# Fitting a nanobody to an IS3 family transposase

The starting design is a 125-residue nanobody that meets a Paenibacillus IS3 family transposase through CDR2, CDR3 and a little framework. The target sequence may represent only one domain. Structures and binding outcomes here are all predictions, with no measured affinities behind them.

Target: MKRKSLERDAPAKKLTLRAYRRYEGKYGYRQLQLFLQQDDGVWMNHKKVLRLMQELGIQSRVRWKRRY

Starting binder: QVQLVESGGGSVQAGGSLRLSCAASGYTDSLGFMGWFRQAPGKEREGVAALDTGDGTTYYADSVKGRFTVSLDNAKNTVYLQMNSLKPEDTALYYCAANRKDNGGYMTLDNVDYWGQGTQVTVSA

Folding the sequences together gives this model.
């Protein structure tokens, strides 16, 4: 099967993953949107951040605070 | 192709206002982000404000929040930057920028598809 050698979203995925890891996976796509702007100078729609997180197989751990 | 033409630059005193315009022509239906960057002498180009044409979401640099407003007139394919309460540190060459819809739905300095030629804004004390 032929792979896309020039994936259009590769730079955005790297930035999204870096932001996610910088904050230890604690935050979801809305907070990552703000951190991308704050930390990296990137303006990205929150829907795209969500899609990239899904493609990367990462998700927020914000539910750690839920009761049993 | 898309061409971007800025206008509305000029000189004002601190506290004044200007409205920049950026008229887009060509294959404008392909545009998904439109916005503004600026570059002061001796500094790197930086993002000022942008608008996602899909849902109208706006973005602002912290230094301009509350003072600048980006907007779009779809009928004219023109993005505006209303600049109020101008400060000397806003002095810069202001560039219109646009990205195609298929360029991922984000904007940063490194992924702009089309640039305008720039319009000078000078704010004196």
């Amino acid at each position: 099967m032929k792979r896309k050698s020039l994936e259009r979203d590769a730079p955005a995925k790297k930035l999204t993953l870096r932001a996610y890891r910088r904050y230890e996976g604690k935050y979801g796509y809305r907070q990552l949107q703000l951190f991308l702007q704050q930390d990296d100078g990137v303006w990205m729609n929150h829907k795209k951040v969500l899609r990239l997180m899904q493609e990367l197989g990462i998700q927020s751990r914000v539910r750690w605070k839920r009761r049993y | 192709q898309v061409q971007l033409v800025e206008s509305g630059g000029g000189s004002v005193q601190a506290g004044g206002s200007l409205r920049l315009s950026c008229a887009a022509s060509g294959y404008t239906d392909s545009l998904g982000f439109m916005g503004w960057f600026r570059q002061a002498p001796g500094k790197e180009r930086e993002g000022v404000a942008a608008l996602d044409t899909g849902d109208g979401t706006t973005y602002y640099a912290d230094s301009v929040k509350g003072r600048f407003t980006v907007s779009l007139d779809n009928a004219k394919n023109t993005v505006y930057l209303q600049m109020n309460s101008l400060k000397p540190e806003d002095t810069a060459l202001y560039y219109c920028a646009a990205n195609r819809k298929d360029n991922g739905g984000y904007m940063t300095l490194d992924n702009v598809d089309y640039w305008g030629q720039g319009t000078q804004v000078t704010v004196s004390a």

Numbering runs sequentially along each chain rather than by an antibody scheme. The binder sits against the target's G41–N45 loop and nearby helices. In CDR2, A50 packs on target W43, while D52, D55 and Y59 hydrogen-bond to target N45. In CDR3, the backbones of G105 and M107 pair with the target loop, and Y106 lies against both loop and helices.

Each step is compared with the baseline, the best design so far.

## The CDR3 glycines and the CDR2 face

Would dropping G105→F from the panel mean missing a better binder?

No, predicted binding declines. This CDR3 glycine makes a backbone-to-backbone hydrogen bond with target N45, and with phenylalanine the binder finds no reliable placement. A side chain may obstruct that close approach.

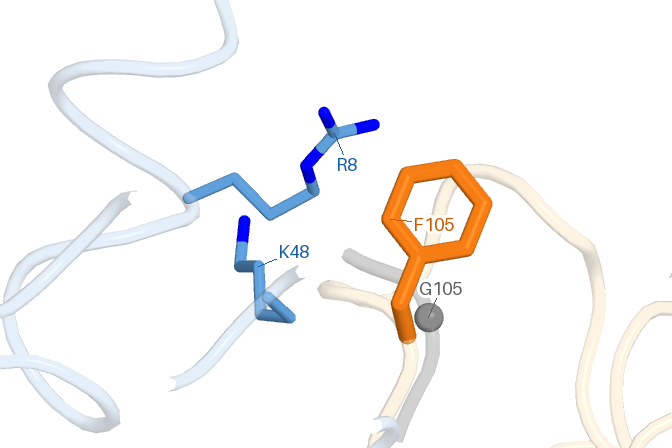
G105→F near target R8 and K48, with the old side chain gray, the new one orange and target residues blue. These views use one predicted model apiece and draw its polar contacts as dashes; a bond that most other predictions lack is treated as absent in the text.

Is D55→A an improvement over the baseline?

No, it is predicted to be on par. In CDR2, aspartate hydrogen-bonds to target N45, which alanine only grazes. The bond seems dispensable, perhaps because other binder residues also hold N45.

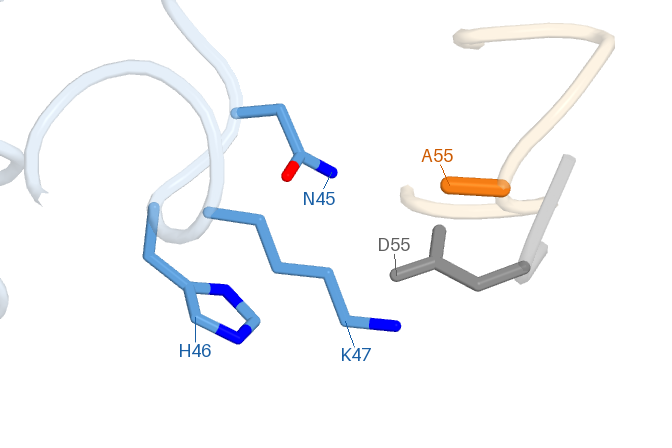
D55→A beside target N45, H46 and K47.

What happens to binding when G105→I is introduced?

Predicted binding falls sharply. No dependable model remains to show the backbone bond to target N45. Branched isoleucine and aromatic phenylalanine both fare worse than glycine, suggesting that this spot needs glycine's small size or flexibility.

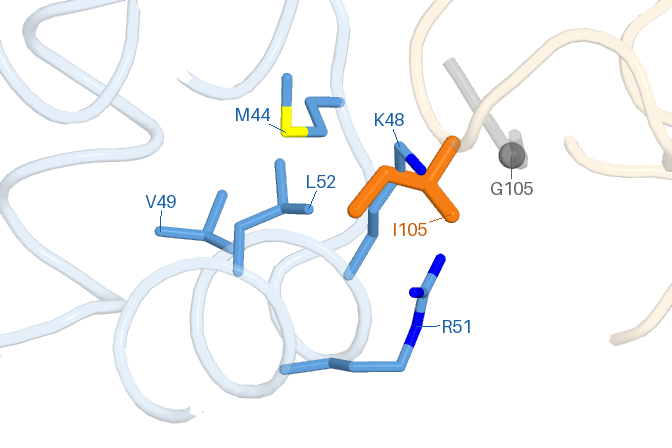
G105→I laid onto the baseline's pose, with target M44, K48, V49, R51 and L52.

Were the binder to carry G104→E, how would it fare?

Likely worse than the baseline. The neighboring CDR3 glycine hydrogen-bonds through its backbone to target K48. Glutamate might seem a natural partner for lysine, but the variant's position is uncertain, so no such pairing can be established.

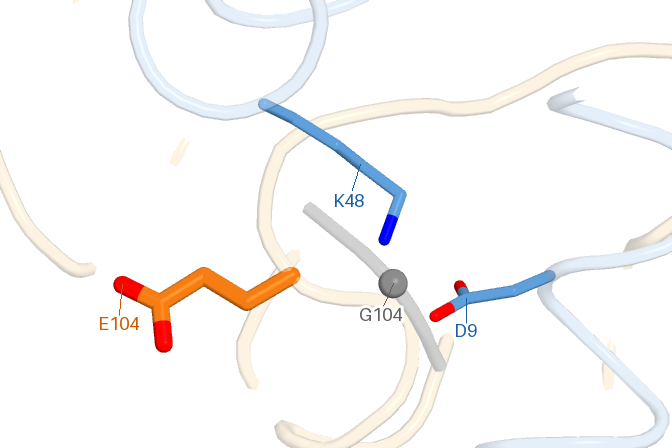
G104→E near target D9 and K48.

Would leaving out Y59→G mean missing a better binder?

No, it is predicted to bind about the same. The CDR2 tyrosine packs on target W43 and M44 and bonds to the N45 backbone, whereas glycine merely brushes W43. Binder T108 also loses its bond to the target G41 backbone. New contacts may compensate: binder D55 forms a salt bridge with target K47, and binder T57 and Y106 pack on target N45 and P11, respectively.

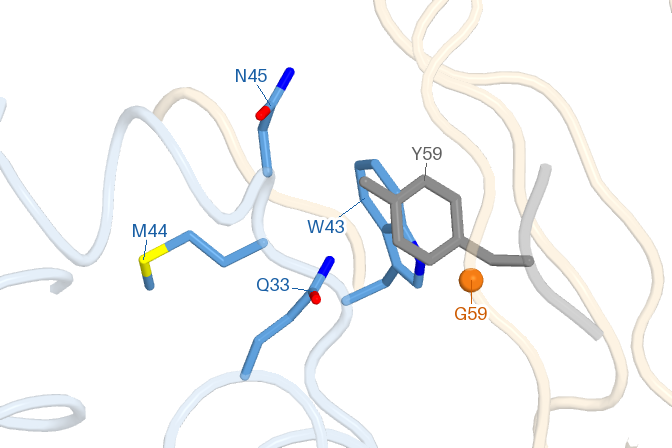
Y59→G with target Q33, W43, M44 and N45.

Does A50→T improve on the baseline?

No, it is a predicted step backward. The small CDR2 alanine rests against target W43, and the threonine variant has no convincing fit. A branched, polar side chain may be awkward so close to the tryptophan ring.

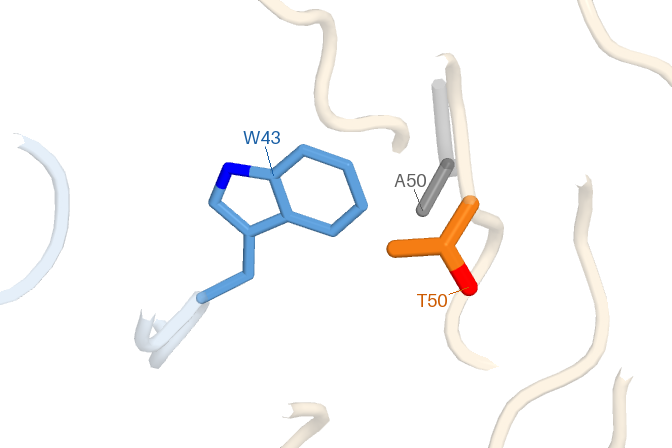
A50→T next to target W43.

What does introducing G104→L do to binding?

Predicted binding decreases. Glycine's backbone bond to target K48 gives way to an uncertain arrangement. Since neutral leucine and acidic glutamate both lose ground, charge alone is an unlikely explanation.

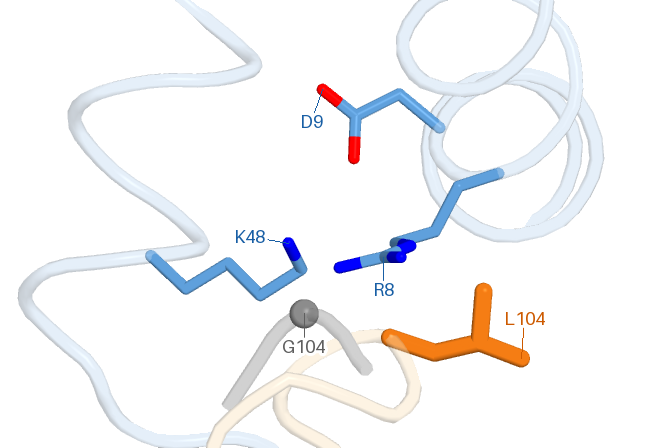
G104→L near target R8, D9 and K48.

## The hydrophobic patch and its polar edges

Were the binder to carry Y106→M, how would it compare?

Likely worse than the baseline. This CDR3 tyrosine packs against target A12, V42, M44 and K48, while methionine leaves the binder without a well-defined placement. A flexible chain may fill this largely hydrophobic patch less well than a flat ring.

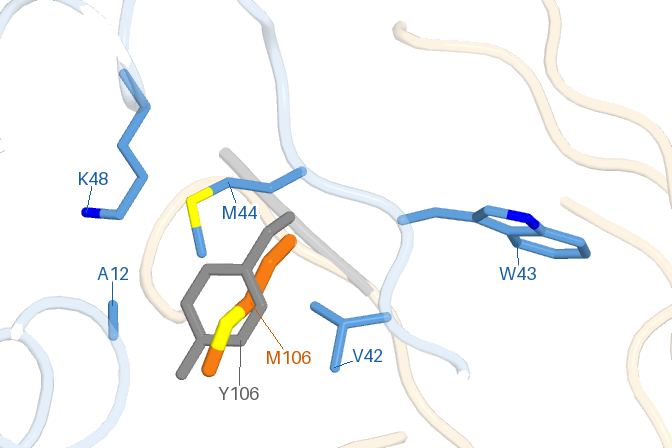
Y106→M among target A12, V42, W43, M44 and K48.

Would dropping Y106→F mean passing over a better binder?

No, predicted binding is about equal. Phenylalanine keeps the contacts with target A12, V42 and M44, loses K48, and adds P11 and L15. The ring appears to matter more than the hydroxyl.

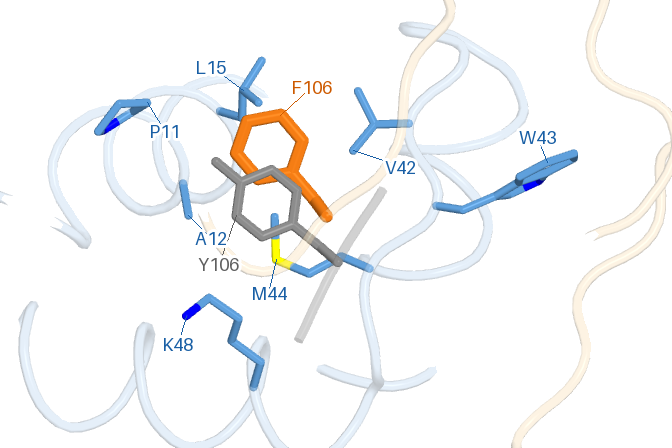
Y106→F among target P11, A12, L15, V42, W43, M44 and K48.

Is the D55→P variant an improvement?

No, it is on par in the predictions. Proline gives up the hydrogen bond to target N45 and scarcely reaches it, while the backbone of binder D102 gains a bond to target R8. As with alanine, this CDR2 position seems forgiving.

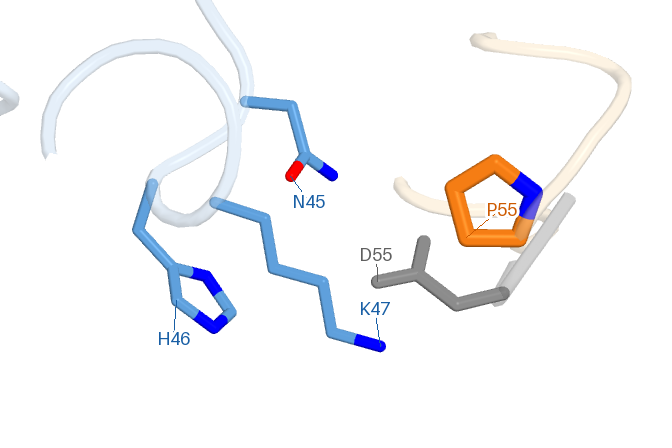
D55→P beside target N45, H46 and K47.

What happens to binding with G104→D?

Predicted binding decreases. The backbone bond to target K48 survives, so that contact does not explain the loss. With all three replacements faring worse, the CDR3 loop may depend on a shape that glycine adopts most easily.

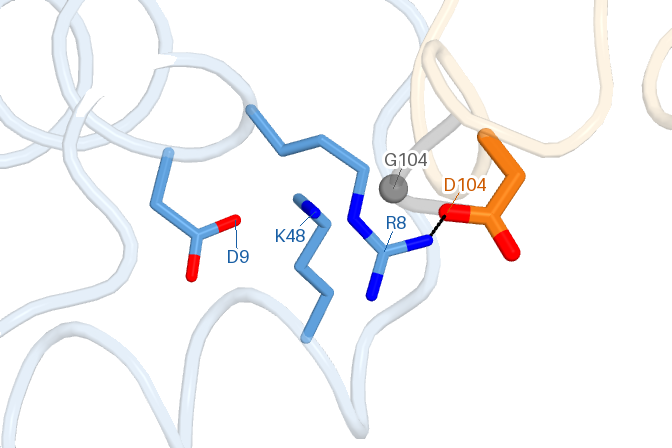
G104→D near target R8, D9 and K48.

## CDR1 and CDR3 along the target loop

Were the binder to carry F33→Y, how would it fare?

Likely far better, and this variant becomes the baseline. In CDR1, phenylalanine makes only glancing contact with target W43 and N45, whereas tyrosine hydrogen-bonds to the N45 backbone. The added hydroxyl plausibly anchors a ring that is already close by. Binder D55 also gains a salt bridge with target K47 and binder Y106 reaches target P11, while binder T108 loses its bond to target G41. Those three shifts also accompany Y59→G, which brings no net gain, so the new hydrogen bond is the likelier cause.

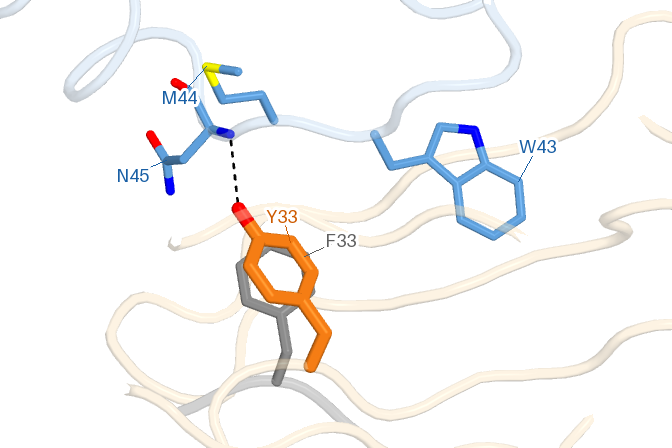
F33→Y with target W43, M44 and N45.

Would omitting Y106→K mean missing a better binder?

No, predicted binding drops steeply. In the baseline, which now carries Y33, this tyrosine packs on target P11, A12, L15, V42 and M44. With lysine, no trustworthy complex emerges. Like methionine it lacks a ring, and its charge probably suits these nonpolar neighbors poorly.

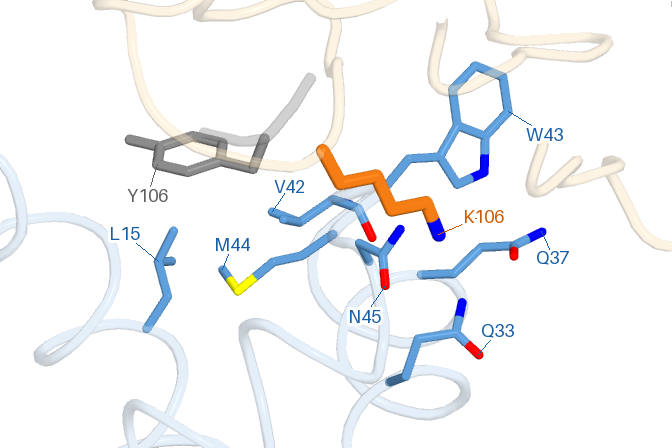
Y106→K laid onto the baseline's pose, with target L15, Q33, Q37 and V42 through N45.

Is M107→F an improvement over the baseline?

No, it is predicted to be on par. Both residues at this CDR3 position pack on target W43 and pair with its backbone, and binder T108 regains its bond to target G41. Either hydrophobic side chain seems adequate, and methionine stays.

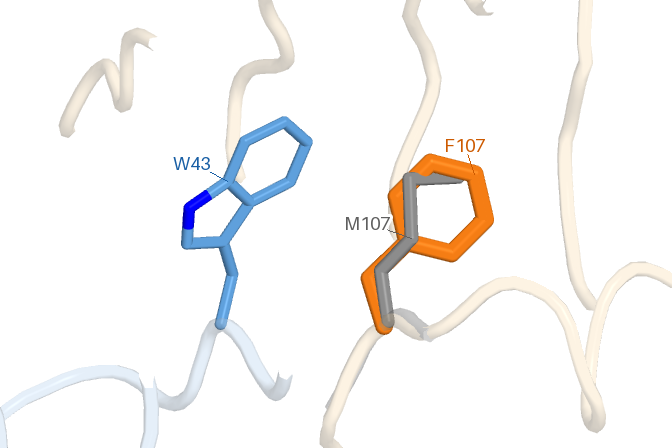
M107→F against target W43.

What happens to binding when T108→I is introduced?

Predicted binding decreases greatly. The CDR3 threonine packs on target V42, and the isoleucine variant cannot be placed with confidence. Although valine might seem to invite a greasier partner, the extra bulk or missing hydroxyl appears costly.

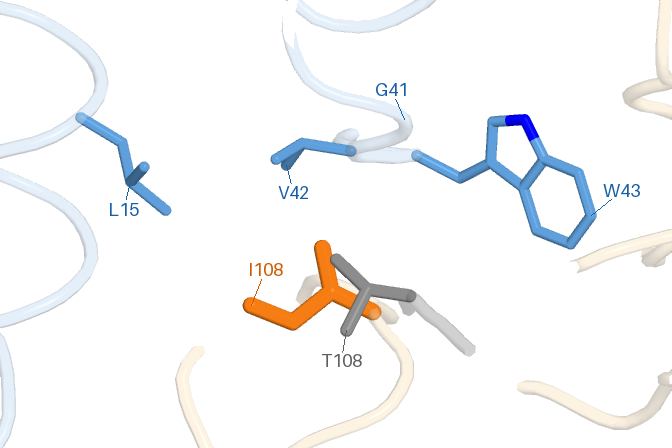
T108→I near target L15, G41, V42 and W43.

Were the binder to carry T108→S, how would it fare?

Likely better, and this variant becomes the baseline. Serine still packs on target V42, and binder G104 recovers its backbone bond to target K48. Removing a methyl while keeping the hydroxyl may let CDR3 settle more comfortably, which fits the poor result with larger isoleucine.

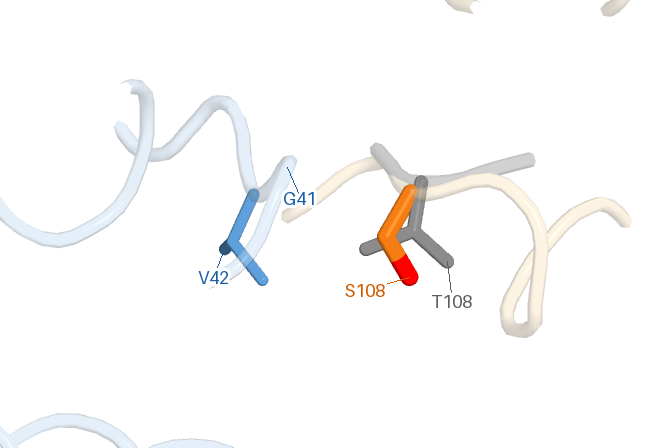
T108→S beside target G41 and V42.

## What the target wants from a binder

The best design carries F33→Y + T108→S. It is predicted to bind far better than the start, with moderate confidence in the modelled interface.

Final binder: QVQLVESGGGSVQAGGSLRLSCAASGYTDSLGYMGWFRQAPGKEREGVAALDTGDGTTYYADSVKGRFTVSLDNAKNTVYLQMNSLKPEDTALYYCAANRKDNGGYMSLDNVDYWGQGTQVTVSA

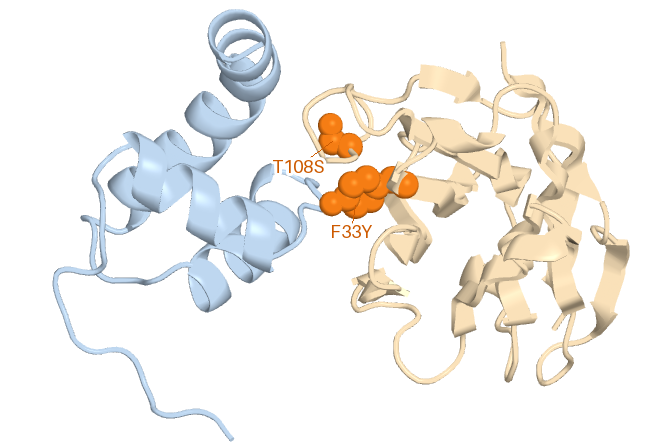
The final complex, with the target pale blue, the binder pale orange and the changed side chains as orange spheres.

The predictions favor a binder that holds the target's V42–N45 stretch with both hydrogen bonds and packing. Binder Y33 supplies a hydroxyl to the N45 backbone, alongside bonds to that residue from binder D52 and Y59. Target W43 is cradled by binder F37, A50, Y59 and M107, with alanine preferred to threonine at 50 and either methionine or phenylalanine suiting 107.

Binder position 106 favors an aromatic ring against the patch around target A12, L15, V42 and M44, and position 108 favors a small serine beside V42. Positions 55 and 59 look more tolerant, at least when changed singly in the starting design.

The predictions argue against replacing the binder's glycines at 104 and 105, putting a flexible or charged chain at 106, or adding bulk at 50 or 108.